# Reading the interface of a minibinder on a peptidylprolyl isomerase

The starting design was a 63-residue minibinder that laid two helices against its target, a peptidylprolyl isomerase. Helix 1 ran along a largely hydrophobic surface that included target L83, F85, V92 and Y119, while helix 2 reached target R79, R122 and V124. All structures and binding changes described here were predicted by computation, and none was observed experimentally.

Target sequence: MFRTSITRIARFNQLTPSISTIRPFSQTVARMTIPSLPGLQVEVTQEGSGVETKRGDTIDVHYTGTLTDGKKFDSSRDRNSPLTFTVGSGQVIKGWDEGLLGMKVGEKRILTIAPALGYGARGVGGVIPPNATLIFDTELVAIK

Starting binder sequence: DEELEQLKRMMYFFLMKYRIYKRDYEKSSDPEEKERYKKMYEFAKKEYEEIKREYLEELKKAQ

Predicted structure:
């Protein structure tokens, strides 16, 4: 009797009225994570404020990169000099170009990046082994 | 081609690192700091040149 008329018709009458009034109850929980590509995990560890980064923005980012065993392989913080680049434009590994979008000044993110979105089977000799998963602790310093 | 794009991204990244570290080298007046920046920009330049060679080789194969 009370079937949802929400289903847009179709076939024949969605017959199935009594099941019709189910409401999703978990709709508010999934907003804590940024959508990611396969092989990219993004965790926001500190909120920022202001406008969000978008493709084509020139941004300043501080970062510390580690391997899964905890070994640091690069850090702008060791030089106290953030990296400046145009996000979403192919100037950095794909995990960064995608994982640093929608970010506000002062926001911090941990990016976990599978090899396909990083340095792949090639790696970086003496620094990043082949097929390494990369972990970047990042902070958006400025949008220029 | 995803592999070709990955090589291209890596090439540009090391070129950018070279430029940044070379600039920091030129601005620094501390000898230990300058030596560290020099090693960093030399490494970045070497990686850029190696990756560029690999990228151009792969680009030819894709044609």

## Around target R122 and V124

The first mutation, E50H, replaced a helix 2 glutamate that formed a salt bridge with target R122. In this variant, the predicted interaction with the target was greatly weakened. H50 still hydrogen-bonded to R122, but a mostly neutral histidine was probably a poor substitute for a negative charge.

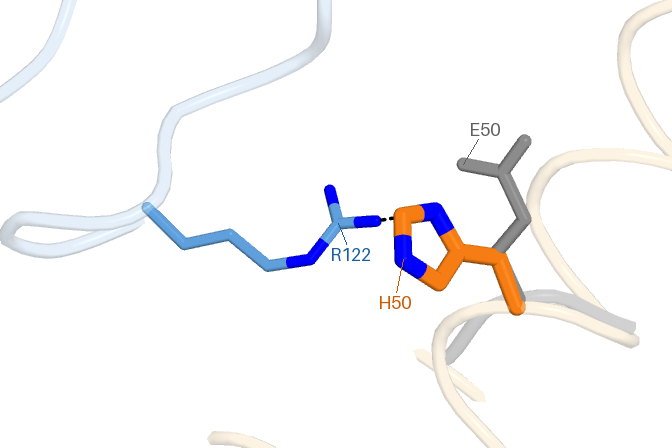
E50H beside target R122, with the old side chain in gray, the new one in orange and target residues in blue. These views use one predicted model apiece and draw its polar contacts as dashes; the text counts only contacts that most of the models share.

F14L shrank a helix 1 residue that rested on target V124. With the running best, still the starting design, as the baseline, predicted affinity was about unchanged. L14 had no lasting target contact, but binder Y12 gained target Q91 and binder F13 gained target L83 and I93, perhaps offsetting the loss. The mutation was not kept.

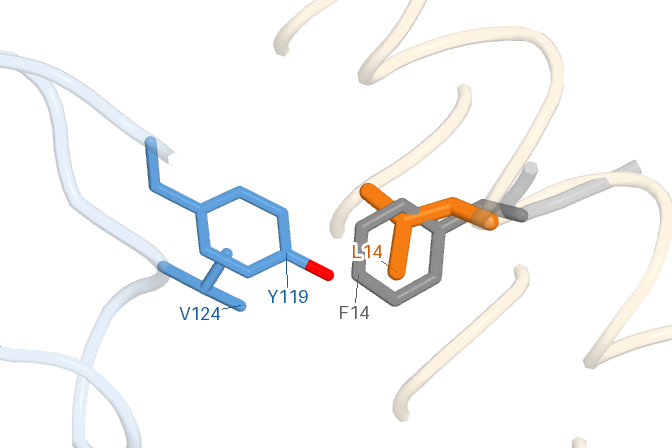
F14L with target Y119 and V124.

## From the target's 83–85 strand to the flanking contacts

I20E put an acid on helix 1 where isoleucine had only grazed target L83. Predicted binding came out weaker than for the running best. E20 hydrogen-bonded to the backbone of target T84, but that may not have repaid the cost of partly stripping water from a charged group.

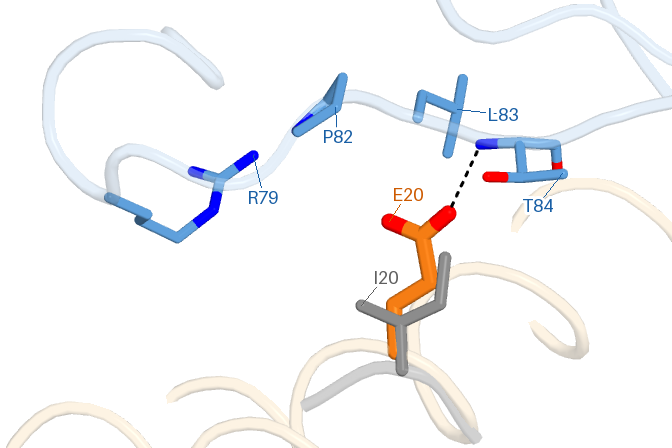
I20E with target R79, P82, L83 and T84.

F13Y added a hydroxyl to the helix 1 ring that lay against target V92 and Y119. The variant was predicted to bind far less avidly than the running best. It could not be placed reliably on the target, so the reason is uncertain, but this greasy site may have lacked room or a partner for the hydroxyl.

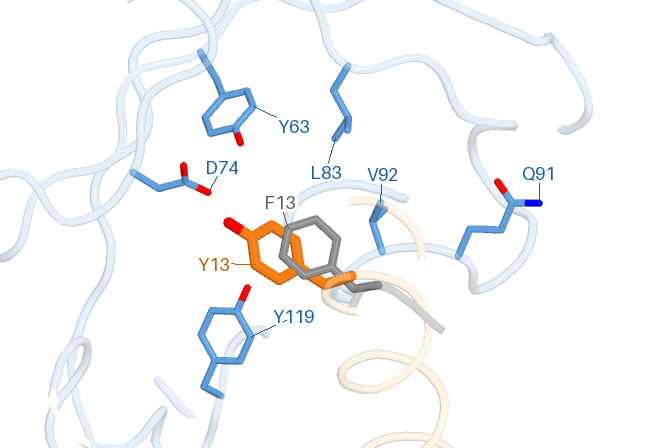
F13Y laid onto the earlier design's pose, with target Y63, D74, L83, Q91, V92 and Y119.

M40Y changed a helix 2 methionine that leaned on target R79. The modelled interaction was weakened. Y40 made no persistent contact with the target, suggesting that a flexible methionine followed the arginine side chain better than a rigid ring did.

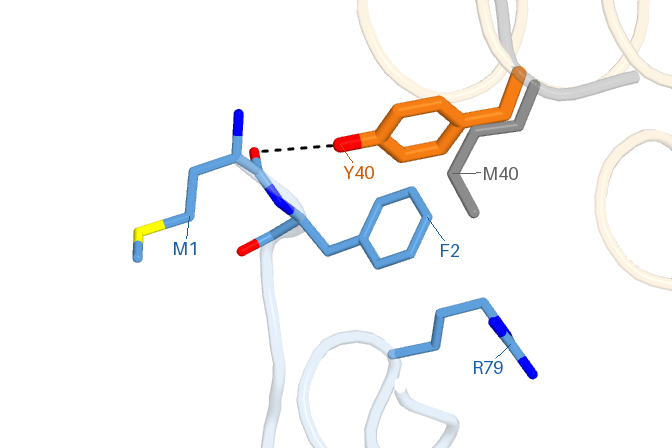
M40Y with target M1, F2 and R79.

E50K reversed the charge of the binder glutamate paired with target R122. Relative to the running best, it lowered predicted affinity. K50 held no stable contact, and R122 lost binder E47 and I51 while picking up binder E3 and L7. Losing the acid again seemed costly, although the new partners may have made the penalty smaller than with histidine.

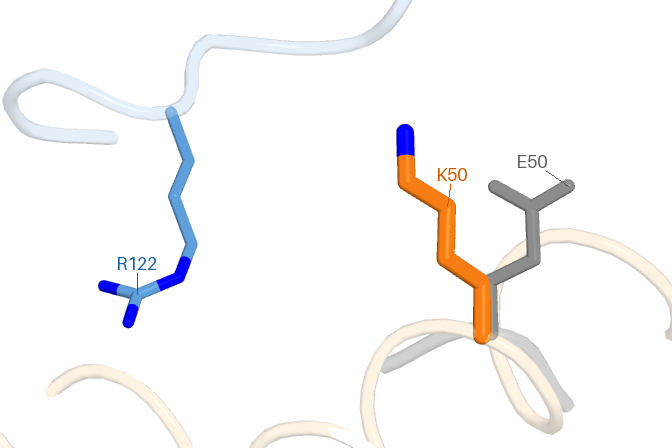
E50K beside target R122.

Q6R replaced a helix 1 glutamine that hydrogen-bonded to the backbone of target P115, A116 and G118. Computed binding came out about equal to the running best. R6 kept the bond to A116 and lay along A116, Y119 and G120, while binder F13 lost touch with Y119. Packing apparently made up for lost hydrogen bonds, but Q6 stayed.

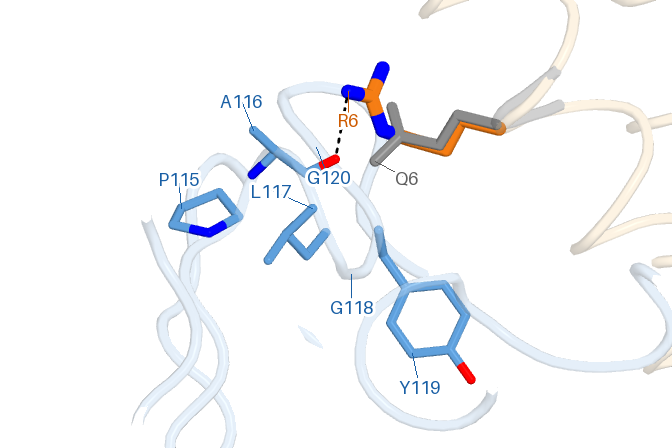
Q6R with target residues P115 through G120.

E47A truncated a helix 2 glutamate that paired with target R122 and touched target V124. The variant was expected to bind much less avidly than the running best. A47 merely brushed V124, and R122 left binder E50 and I51 for E3 and L7. Binder Y12 also gained target Q91. E47 therefore seemed to help hold the arginine against helix 2.

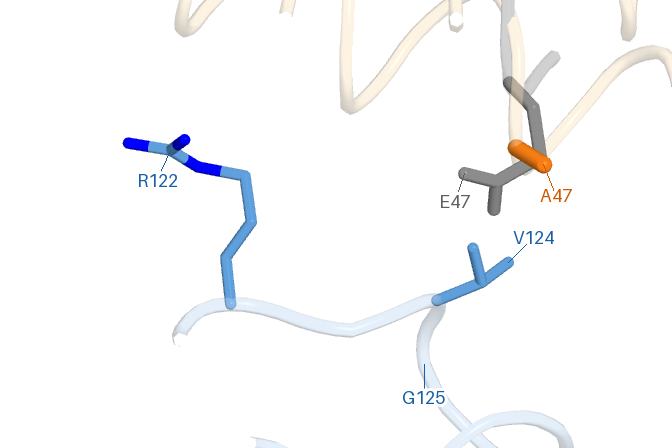
E47A with target R122, V124 and G125.

M16V shortened a helix 1 side chain that sat on target L83 and F85. In this variant, the predicted interaction was strengthened, and it became the running best. V16 kept both contacts, binder Y12 and F13 gained packing on target Q91 and L83 respectively, and F13 formed a backbone-to-backbone hydrogen bond with Q91. The compact valine probably let the helix settle closer.

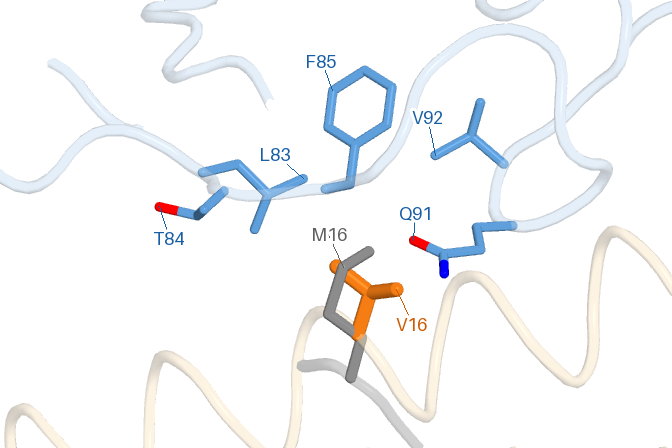
M16V with target L83, T84, F85, Q91 and V92.

## Along both helices, between target Q91 and R122

On the M16V background, E54V replaced a helix 2 glutamate that both lay against target R122 and formed a salt bridge with it. This sharply lowered predicted affinity. No dependable bound arrangement emerged, but the missing charge was a plausible cause.

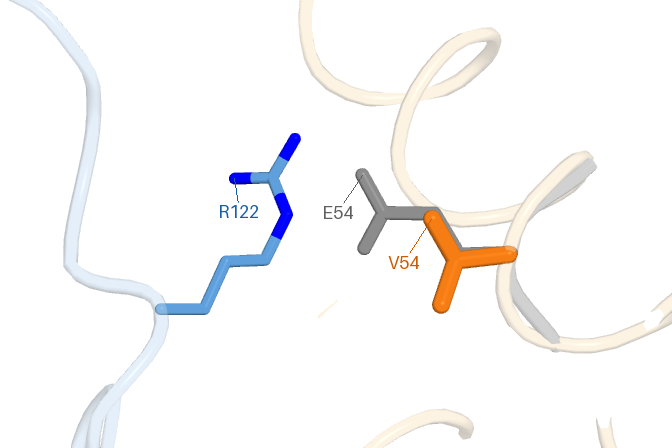
E54V laid onto the earlier design's pose, beside target R122.

Y12F removed the hydroxyl from a helix 1 tyrosine that now touched target Q91. Predicted binding came out far weaker than for the running best. F12 still touched Q91, so the contacts did not explain the loss.

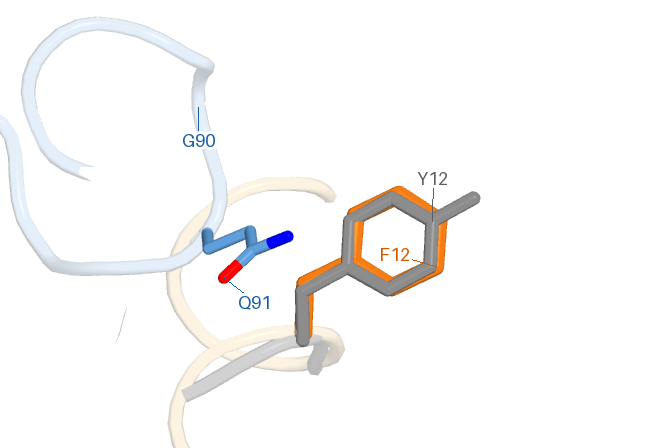
Y12F with target G90 and Q91.

E54A cut the binder glutamate that paired and packed with target R122 down to a methyl group. The variant was predicted to bind far less avidly than the running best. A54 scarcely reached R122, and the salt bridges from binder E47 and E50 disappeared too. The acids appeared to work together, each helping to position the arginine for the others.

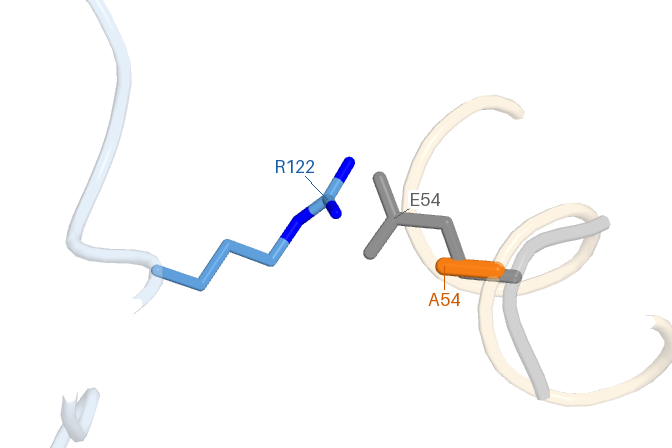
E54A beside target R122.

Q6W placed a bulky ring where the binder's glutamine bonded to the backbone of target P115, A116 and G118. The computed interaction was severely weakened, and the variant had no trustworthy placement on the target. Since the long arginine had been tolerated, rigidity and shape were likelier problems than length.

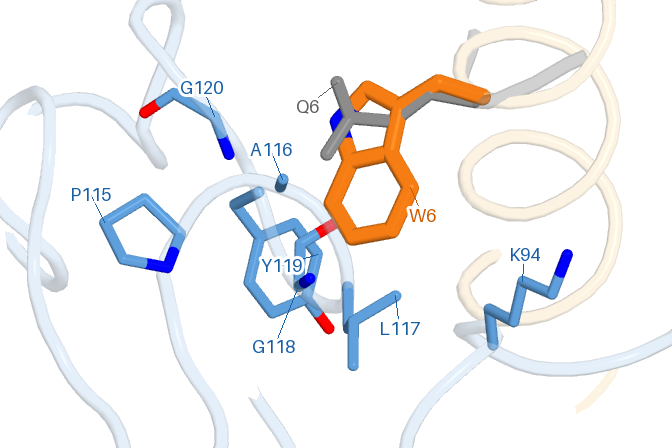
Q6W laid onto the earlier design's pose, with target K94 and P115 through G120.

I51F enlarged a helix 2 residue that rested against target R122. With the running best as the baseline, predicted affinity fell steeply. The bound geometry could not be established, though the ring may have crowded the arginine away from its acidic partners.

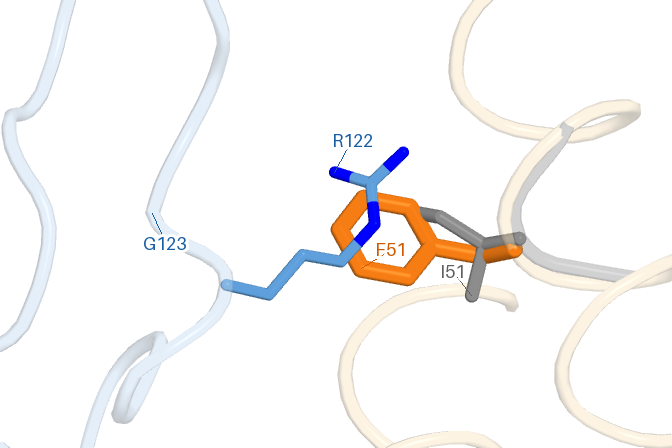
I51F laid onto the earlier design's pose, with target R122 and G123.

I20N changed the helix 1 isoleucine, which in the running best touched target L83 and T84. Predicted binding came out stronger, and this variant became the running best. N20 kept both contacts and hydrogen-bonded to the T84 backbone, while binder R23 bonded to T84 and binder V16 reached target Q91. Glutamate had also bonded to that backbone, so asparagine's advantage probably lay in being shorter and uncharged, although only asparagine was tried alongside V16.

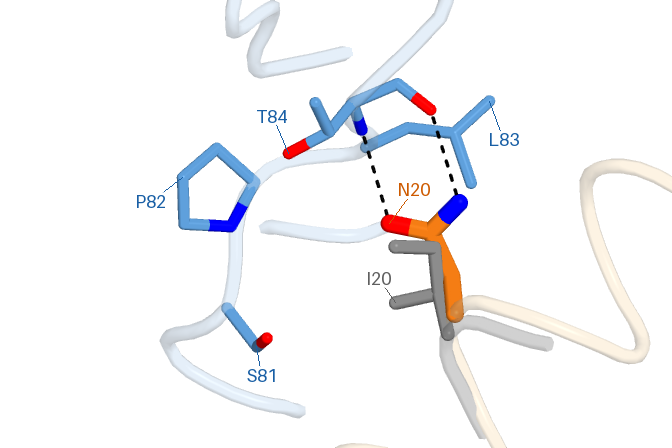
I20N with target S81, P82, L83 and T84.

E54D shortened the binder acid that packed and paired with target R122. The variant was predicted to bind about as well as the running best. D54 lost the packing but kept the salt bridge, which, taken with valine and alanine, suggested that charge mattered more than length here. E54 was retained.

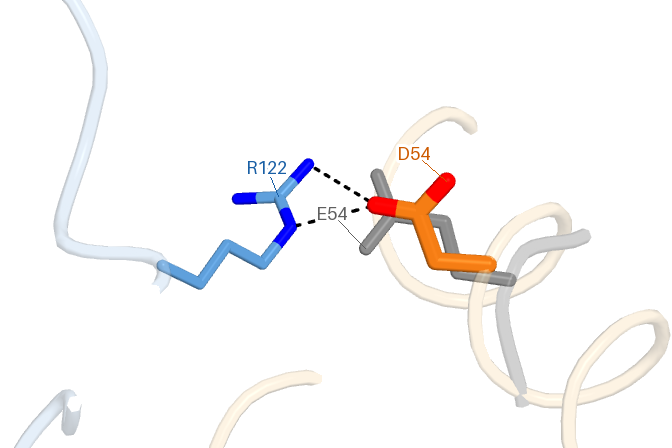
E54D beside target R122.

## The interface as a whole

The best design overall carried M16V and I20N. It was predicted to bind far better than the start, with a confidently modelled interface.

Final binder sequence: DEELEQLKRMMYFFLVKYRNYKRDYEKSSDPEEKERYKKMYEFAKKEYEEIKREYLEELKKAQ

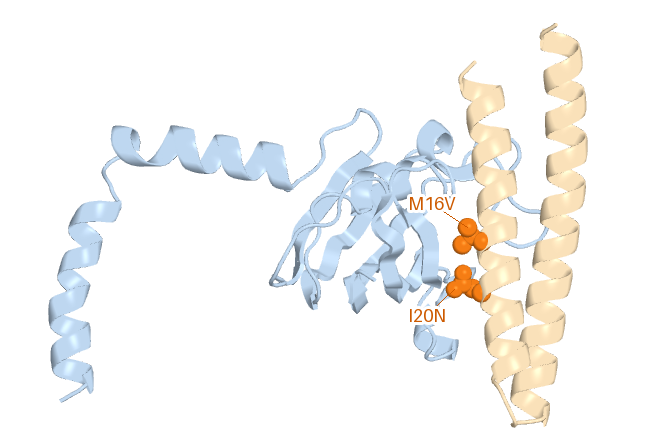
The final complex, with the target in pale blue, the binder in pale orange and the side chains changed by M16V and I20N as orange spheres.

On helix 1, the predictions favored phenylalanine at 13, nestled among target L83, V92, I93, W96 and Y119, a compact hydrophobic residue at 16, and a small neutral amide at 20 facing the T84 backbone. Position 6 accepted a flexible hydrogen-bond donor, position 12 preferred tyrosine for unclear reasons, and position 14 tolerated leucine. Binder R9 and K17 formed salt bridges with target D97 and D74, but were never varied.

On helix 2, the predictions favored acids at 47, 50 and 54 surrounding target R122, isoleucine beside them at 51, and methionine at 40 against target R79. They disfavored removing or reversing any of those charges, introducing aromatic rings at 6, 40 or 51, adding a hydroxyl at 13, and placing glutamate at 20.